# Swapping side chains in an antibody against a Stenotrophomonas zinc-finger protein

The starting design was an antibody Fv set against a helical face and neighbouring loops of a transcription factor zinc-finger domain-containing protein from Stenotrophomonas. Its structures and all the outcomes below were computed, not measured.

The target, possibly one domain of the full protein: MHPPNAFRIHAIQPLLARNGAIVRLDQLRSTCKSCGLRSSMTQDEGIKTSPLGTTLTCPACGATGLMDEVEIWHHWLEQCRRERMLALFDPAPDEPLEPDGPE

The starting design: VH: DVQLVESGGGLVQPGGSRKLSCSASGFTFSSYEMHWVRQAPEKGLEWVAYINYDGSYKYYADTVKGRFTISRDDPKNTLFLQMTSLRSEDTAMYYCVRTNVYPSPPWDYFWGQGTTLTVSS VL: DIVMTQATSSVPVTPGESVSISCRSSKSVLLSGDLYLLYWFLQRPGQSPQLLIYRASNRASGVPDRFSGSGSGTAFTLTISRLEAEDVGVYYCMQDLIPPFTFGAGTKLELK

Numbering runs sequentially along each chain. H: and L: mark the antibody's heavy and light chains, and unprefixed residues belong to the target.

CDR-H3 lay against Trp73 and the loop from Gly20 to Ile22, while CDR-H2 reached His74 and Glu78. CDR-L1 covered Trp73, Trp76, Leu77 and Cys80, and CDR-L3 met Arg81 and Arg84. Each new design was made from the best so far, the incumbent, and compared with it.

## H:Ser104Trp

H:Ser104, in CDR-H3, only grazed Ala21. Swapping in tryptophan seemed to leave predicted affinity where it was. The indole found no lasting contact, so its extra surface apparently went unused, and the starting design stayed.

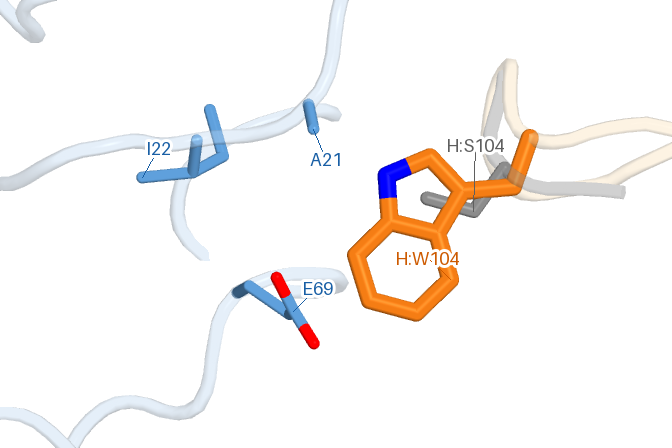
H:Ser104Trp near Ala21, Ile22 and Glu69, with the old side chain gray, the new one orange and target residues blue. In every panel, a dashed line is a polar contact in that particular model; the text follows the consensus of the predictions, so the two can differ.

## H:Asp54Leu

H:Asp54, in CDR-H2, had no steady partner on the target. The modelled interaction was essentially unaffected by leucine, and the swap was dropped. Leucine found no partner either, suggesting that charge and greasiness mattered little here.

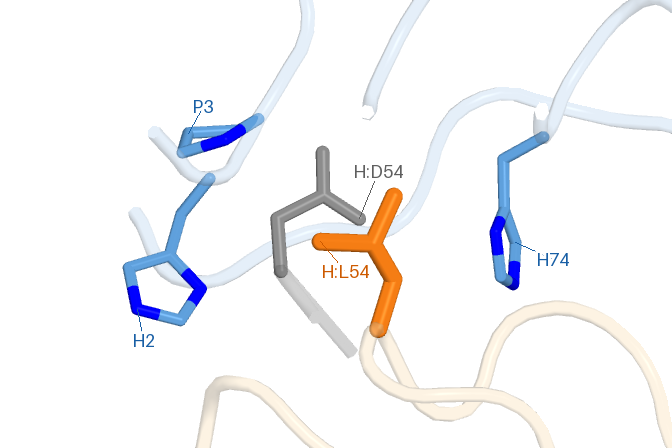
H:Asp54Leu with His2, Pro3 and His74.

## H:Tyr57Trp

H:Tyr57, also in CDR-H2, rested against Glu78 and Pro99. With tryptophan, the target was expected to be held about equally tightly. The larger ring kept Glu78 but not Pro99, seemingly offering nothing over tyrosine, which remained.

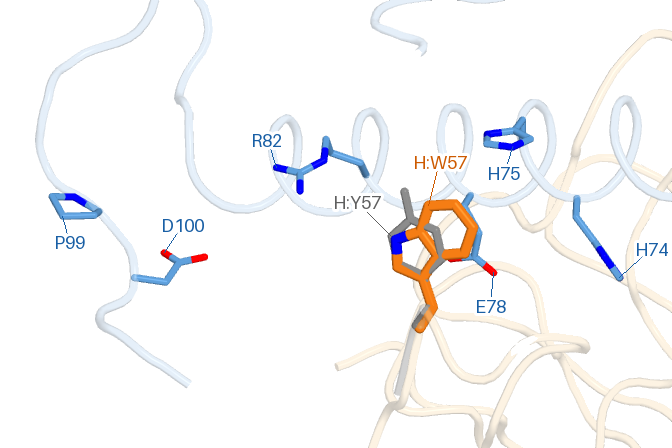
H:Tyr57Trp among His74, His75, Glu78, Arg82 and Pro99.

## L:Leu30Tyr

L:Leu30, in CDR-L1, hydrogen-bonded to Arg84 through its backbone. Tyrosine appeared to raise predicted affinity, and this design became the incumbent.

The bond to Arg84 persisted, and farther along the loop L:Asp34 gained a backbone-to-backbone hydrogen bond with Arg18. Since the ring added no contact of its own, it may have worked indirectly, by shaping CDR-L1.

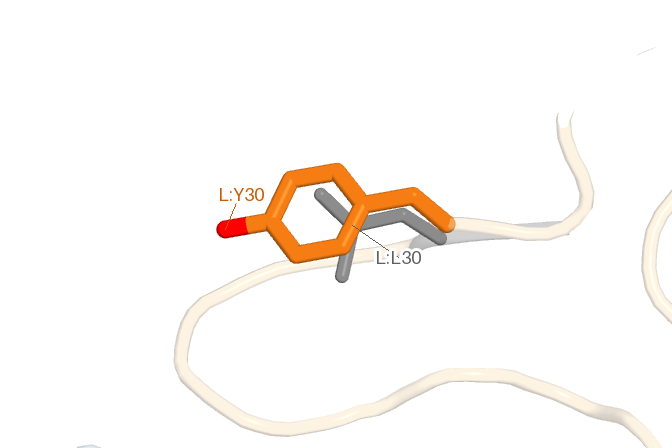
L:Leu30Tyr, with no target residue close enough to be drawn.

## L:Asp96Arg

L:Asp96, in CDR-L3, made a backbone hydrogen bond to Arg81. The computed interaction suffered with arginine, so aspartate was retained. The backbone bond survived, but the swap put a positive charge beside Arg81, and repulsion was the likely cost.

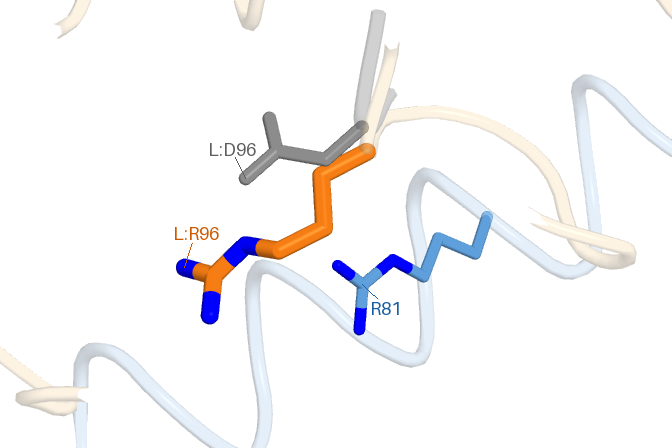
L:Asp96Arg beside Arg81.

## H:Ser104Leu + L:Ile98Glu

In the incumbent, H:Ser104 had no steady contact, while L:Ile98 in CDR-L3 leaned on Arg84. With both swaps, the target was predicted to be held more tightly, and the pair was carried forward.

H:Leu104 settled against Ala21, a small nonpolar partner that tryptophan had failed to engage. L:Glu98 still lay along Arg84 and added a salt bridge to it. Backbone bonding to Arg84 shifted from L:Tyr30 and L:Leu31 to L:Ser28, and the positive L:Lys27 came close to that arginine. Both swaps made chemical sense, but neither was tested alone, so the credit could not be divided.

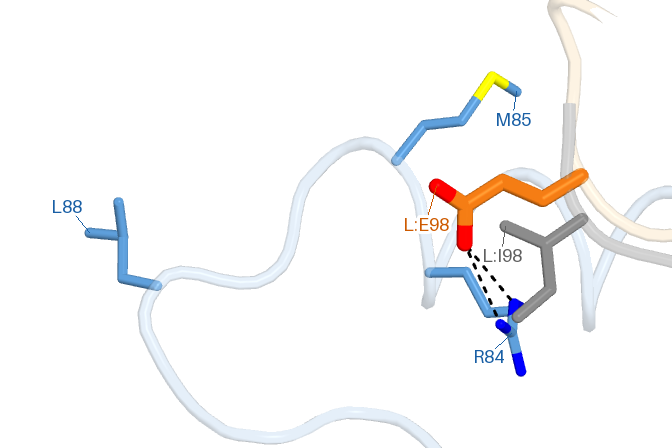
L:Ile98Glu with Arg84, Met85 and Leu88.

## L:Leu97Ala

L:Leu97, in CDR-L3, bonded to Arg81 through its backbone and lay against Arg84. Alanine appeared to lower predicted affinity and was not kept.

It scarcely reached either arginine. Heavy-chain contacts also shifted: H:Tyr50 engaged Glu78, H:Tyr59 and H:Tyr57 lost packing on Glu78 and His74 respectively, and H:Glu33 approached the like-charged Glu78. Leucine's bulk probably helped seat CDR-L3 on the helix.

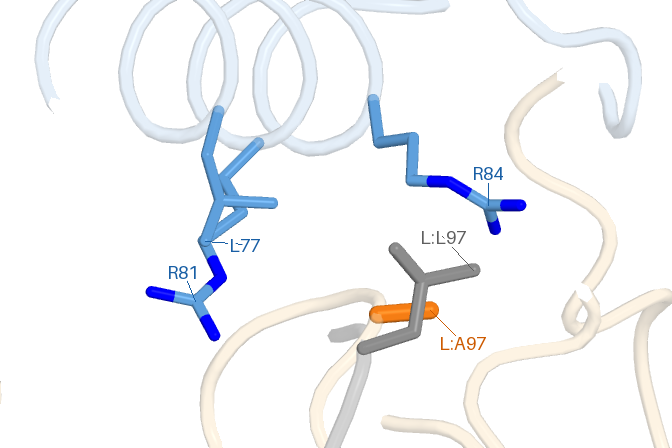
L:Leu97Ala with Leu77, Arg81 and Arg84.

## L:Tyr30Leu

By now L:Tyr30 only brushed Arg84. When the original leucine was restored, the modelled interaction suffered greatly, so tyrosine stayed.

Leucine brushed Arg84 too, and the losses lay elsewhere. L:Gly33 lost its backbone hydrogen bond to Arg18, L:Asp34 stopped packing against Arg18, and H:Tyr102 left Val70. This reversal strengthened the inference that the ring supported the loop's approach to Arg18.

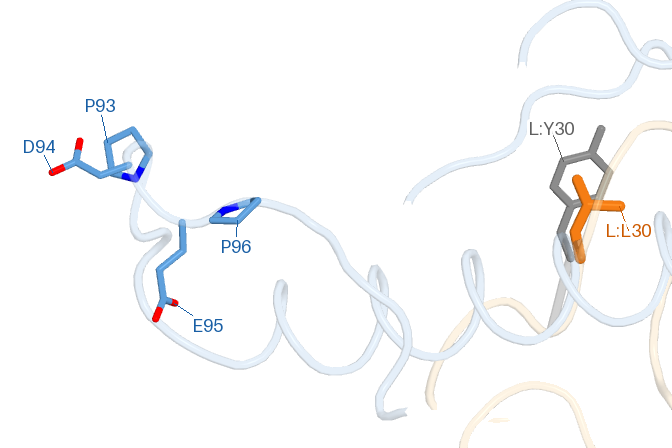
L:Tyr30Leu with the target stretch from Pro93 to Pro96.

## H:Asn52Tyr + L:Leu97Arg

H:Asn52, in CDR-H2, touched His74 and hydrogen-bonded to it, while L:Leu97 engaged Arg81 and Arg84. With these swaps, the target was expected to be held far more weakly, and the incumbent stood.

The variant could not be placed reliably on the target, so its contacts were unknown. Tyrosine may have crowded His74, or the new arginine may have been repelled by Arg81 and Arg84, but neither idea was tested separately.

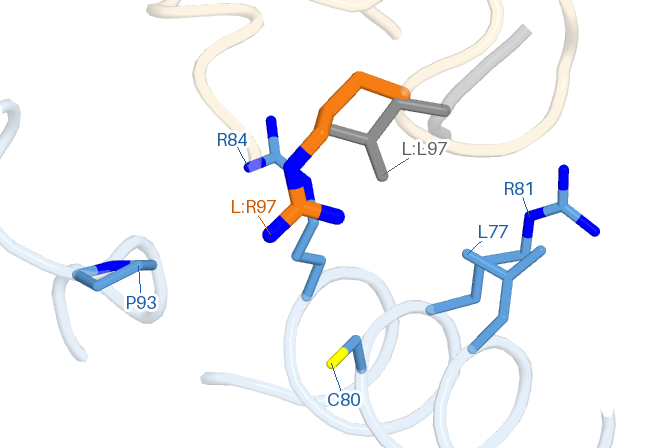
L:Leu97Arg laid onto the earlier design's pose, with Leu77, Cys80, Arg81 and Arg84.

## H:Asn52Ser

This swap changed only H:Asn52, the hydrogen-bond partner of His74. Serine seemed to leave predicted affinity higher, and the design became the incumbent.

Serine made only glancing contact with His74, so the contacts did not explain the gain. Perhaps a smaller side chain let CDR-H2 sit more comfortably.

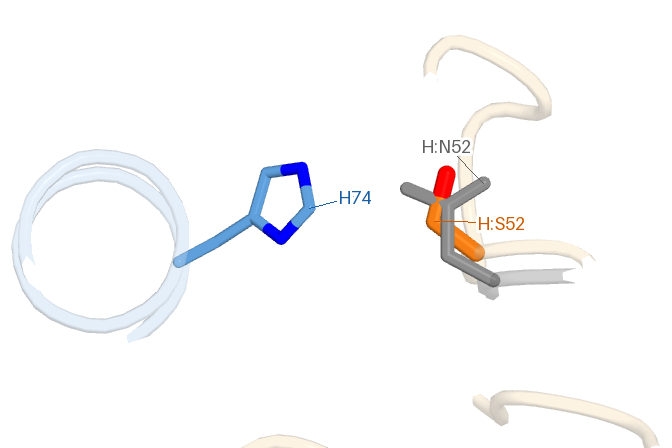
H:Asn52Ser beside His74.

## H:Ser30Asn + H:Tyr102Pro

H:Ser30, in CDR-H1, skimmed Met1. H:Tyr102, in CDR-H3, nestled against Ile22, Glu69, Val70 and Trp73 and hydrogen-bonded to the Ile22 backbone. The computed interaction suffered in this variant, and both swaps were discarded.

Neither new residue held a steady contact, and H:Val101 lost its backbone bond to Trp73. Proline lacks tyrosine's reach and hydroxyl and constrains the backbone, making it the likelier cause, though it was not isolated.

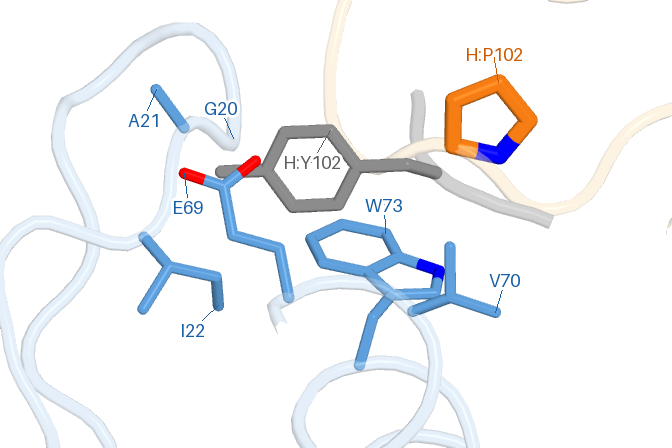
H:Tyr102Pro with Ala21, Ile22, Glu69, Val70 and Trp73.

## H:Tyr50Trp + L:Ser32Leu

H:Tyr50, in CDR-H2, made only slight contact with Glu78 and Arg81, and L:Ser32, in CDR-L1, sat against Trp76. With both swapped, the target was predicted to be held more weakly, so neither was adopted.

H:Trp50 pressed on Glu78 and L:Leu32 reached Leu16, Trp73 and Trp76, but L:Gly33 lost its bond to Arg18. Added bulk at either site may have disturbed the fit by more than the new packing repaid.

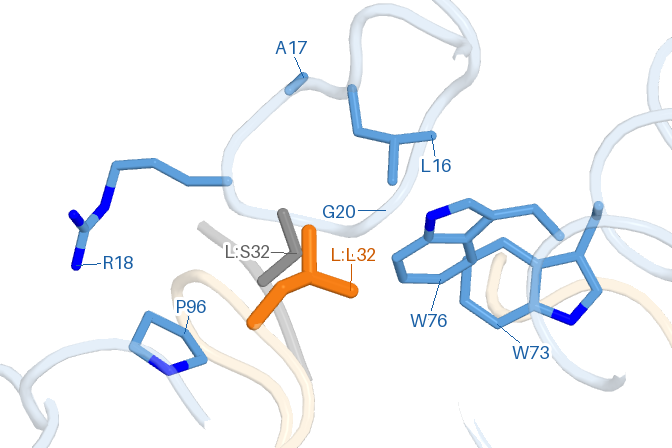
L:Ser32Leu with Leu16, Arg18, Trp73 and Trp76.

## L:Leu97Ile

L:Leu97 still bonded to Arg81 and rested on Arg84. Isoleucine appeared to leave predicted affinity about where it was, and leucine was kept. It reproduced both interactions, suggesting that a nonpolar side chain of this size mattered more than its branching.

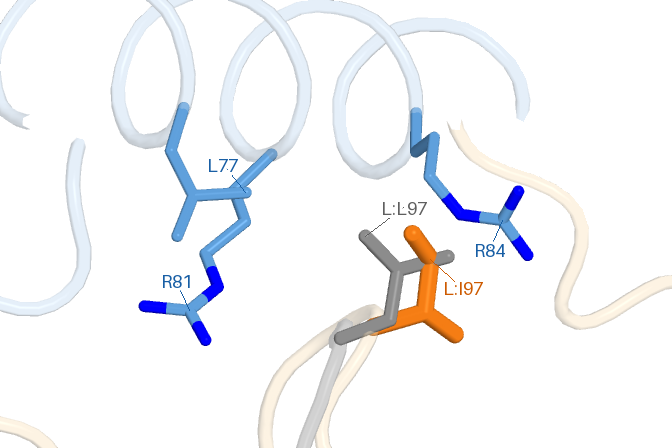
L:Leu97Ile with Leu77, Arg81 and Arg84.

## L:Gly33Asp + L:Asp96Tyr

L:Gly33 and L:Asp96 made backbone hydrogen bonds to Arg18 and Arg81 respectively. The modelled interaction suffered severely with this pair, and the incumbent was unchanged.

L:Tyr96 kept its bond, but L:Asp33 merely grazed Leu16, Ala17 and Arg18, and L:Asp34 lost its backbone pairing with Arg18. The loop may have needed glycine's flexibility more than another acid. Removing the negative charge near Arg81 could also have contributed.

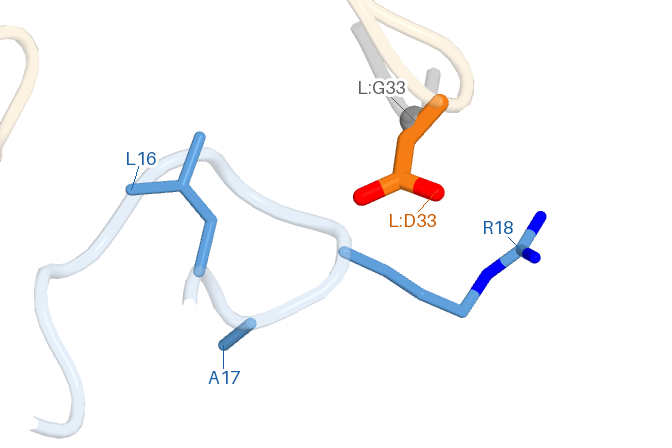
L:Gly33Asp with Leu16, Ala17 and Arg18.

## H:Tyr57Arg + L:Tyr30His

H:Tyr57 lay against His74 and Glu78, while L:Tyr30 just brushed Arg84. With both swaps, the target was expected to be held about as tightly as before, and the incumbent remained.

H:Arg57 formed a salt bridge with Glu78 but left His74 and came near the like-charged Arg82. L:His30 hardly touched Arg84, and L:Gly33 lost its bond to Arg18. Gains and losses may have cancelled, or histidine's ring may have partly stood in for tyrosine's.

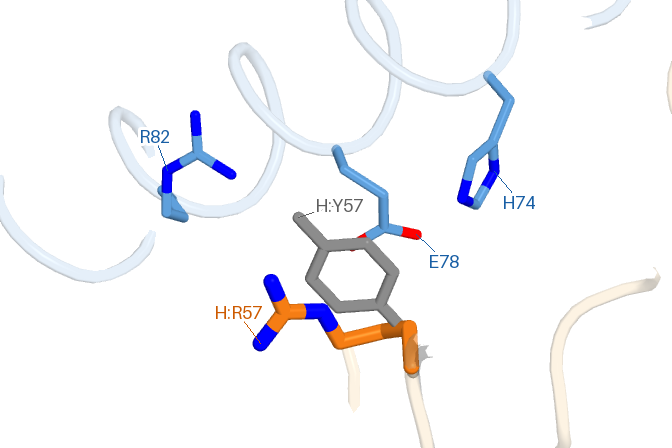
H:Tyr57Arg with His74, Glu78 and Arg82.

## The final design

The best design carried H:Asn52Ser + H:Ser104Leu + L:Leu30Tyr + L:Ile98Glu. It had a confidently modelled interface and was predicted to bind far better than the start.

Its sequence: VH: DVQLVESGGGLVQPGGSRKLSCSASGFTFSSYEMHWVRQAPEKGLEWVAYISYDGSYKYYADTVKGRFTISRDDPKNTLFLQMTSLRSEDTAMYYCVRTNVYPLPPWDYFWGQGTTLTVSS VL: DIVMTQATSSVPVTPGESVSISCRSSKSVYLSGDLYLLYWFLQRPGQSPQLLIYRASNRASGVPDRFSGSGSGTAFTLTISRLEAEDVGVYYCMQDLEPPFTFGAGTKLELK

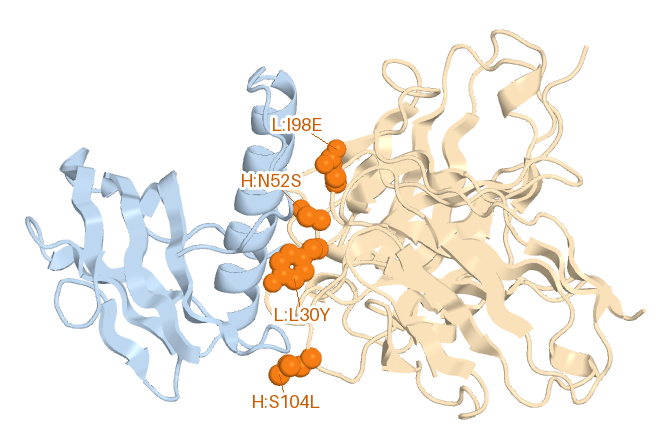
The whole final complex, with the target pale blue, the binder pale orange and side chains that differ from the start as orange spheres.

## What this target wants from a binder

The predictions favored nonpolar cover around Trp73, supplied by H:Tyr102, H:Pro103 and L:Leu31, with H:Tyr102 also bonding to the Ile22 backbone. His74 and Glu78 were met by H:Tyr53, H:Ser56, H:Tyr57 and H:Tyr59, with a small serine preferred at H:52.

Near Arg81 and Arg84, they favored aspartate at L:96 and leucine or isoleucine at L:97. Glutamate at L:98 and leucine at H:104, against Ala21, were favored as a pair. In CDR-L1, they favored tyrosine over leucine at L:30, with L:Gly33 and L:Asp34 left to engage Arg18.

The predictions argued against a positive charge beside Arg81, against shrinking L:97, and against combinations that removed H:Tyr102 or L:Gly33. Extra bulk alone was no dependable gain, as tryptophan at H:57 or H:104 left predicted affinity about the same.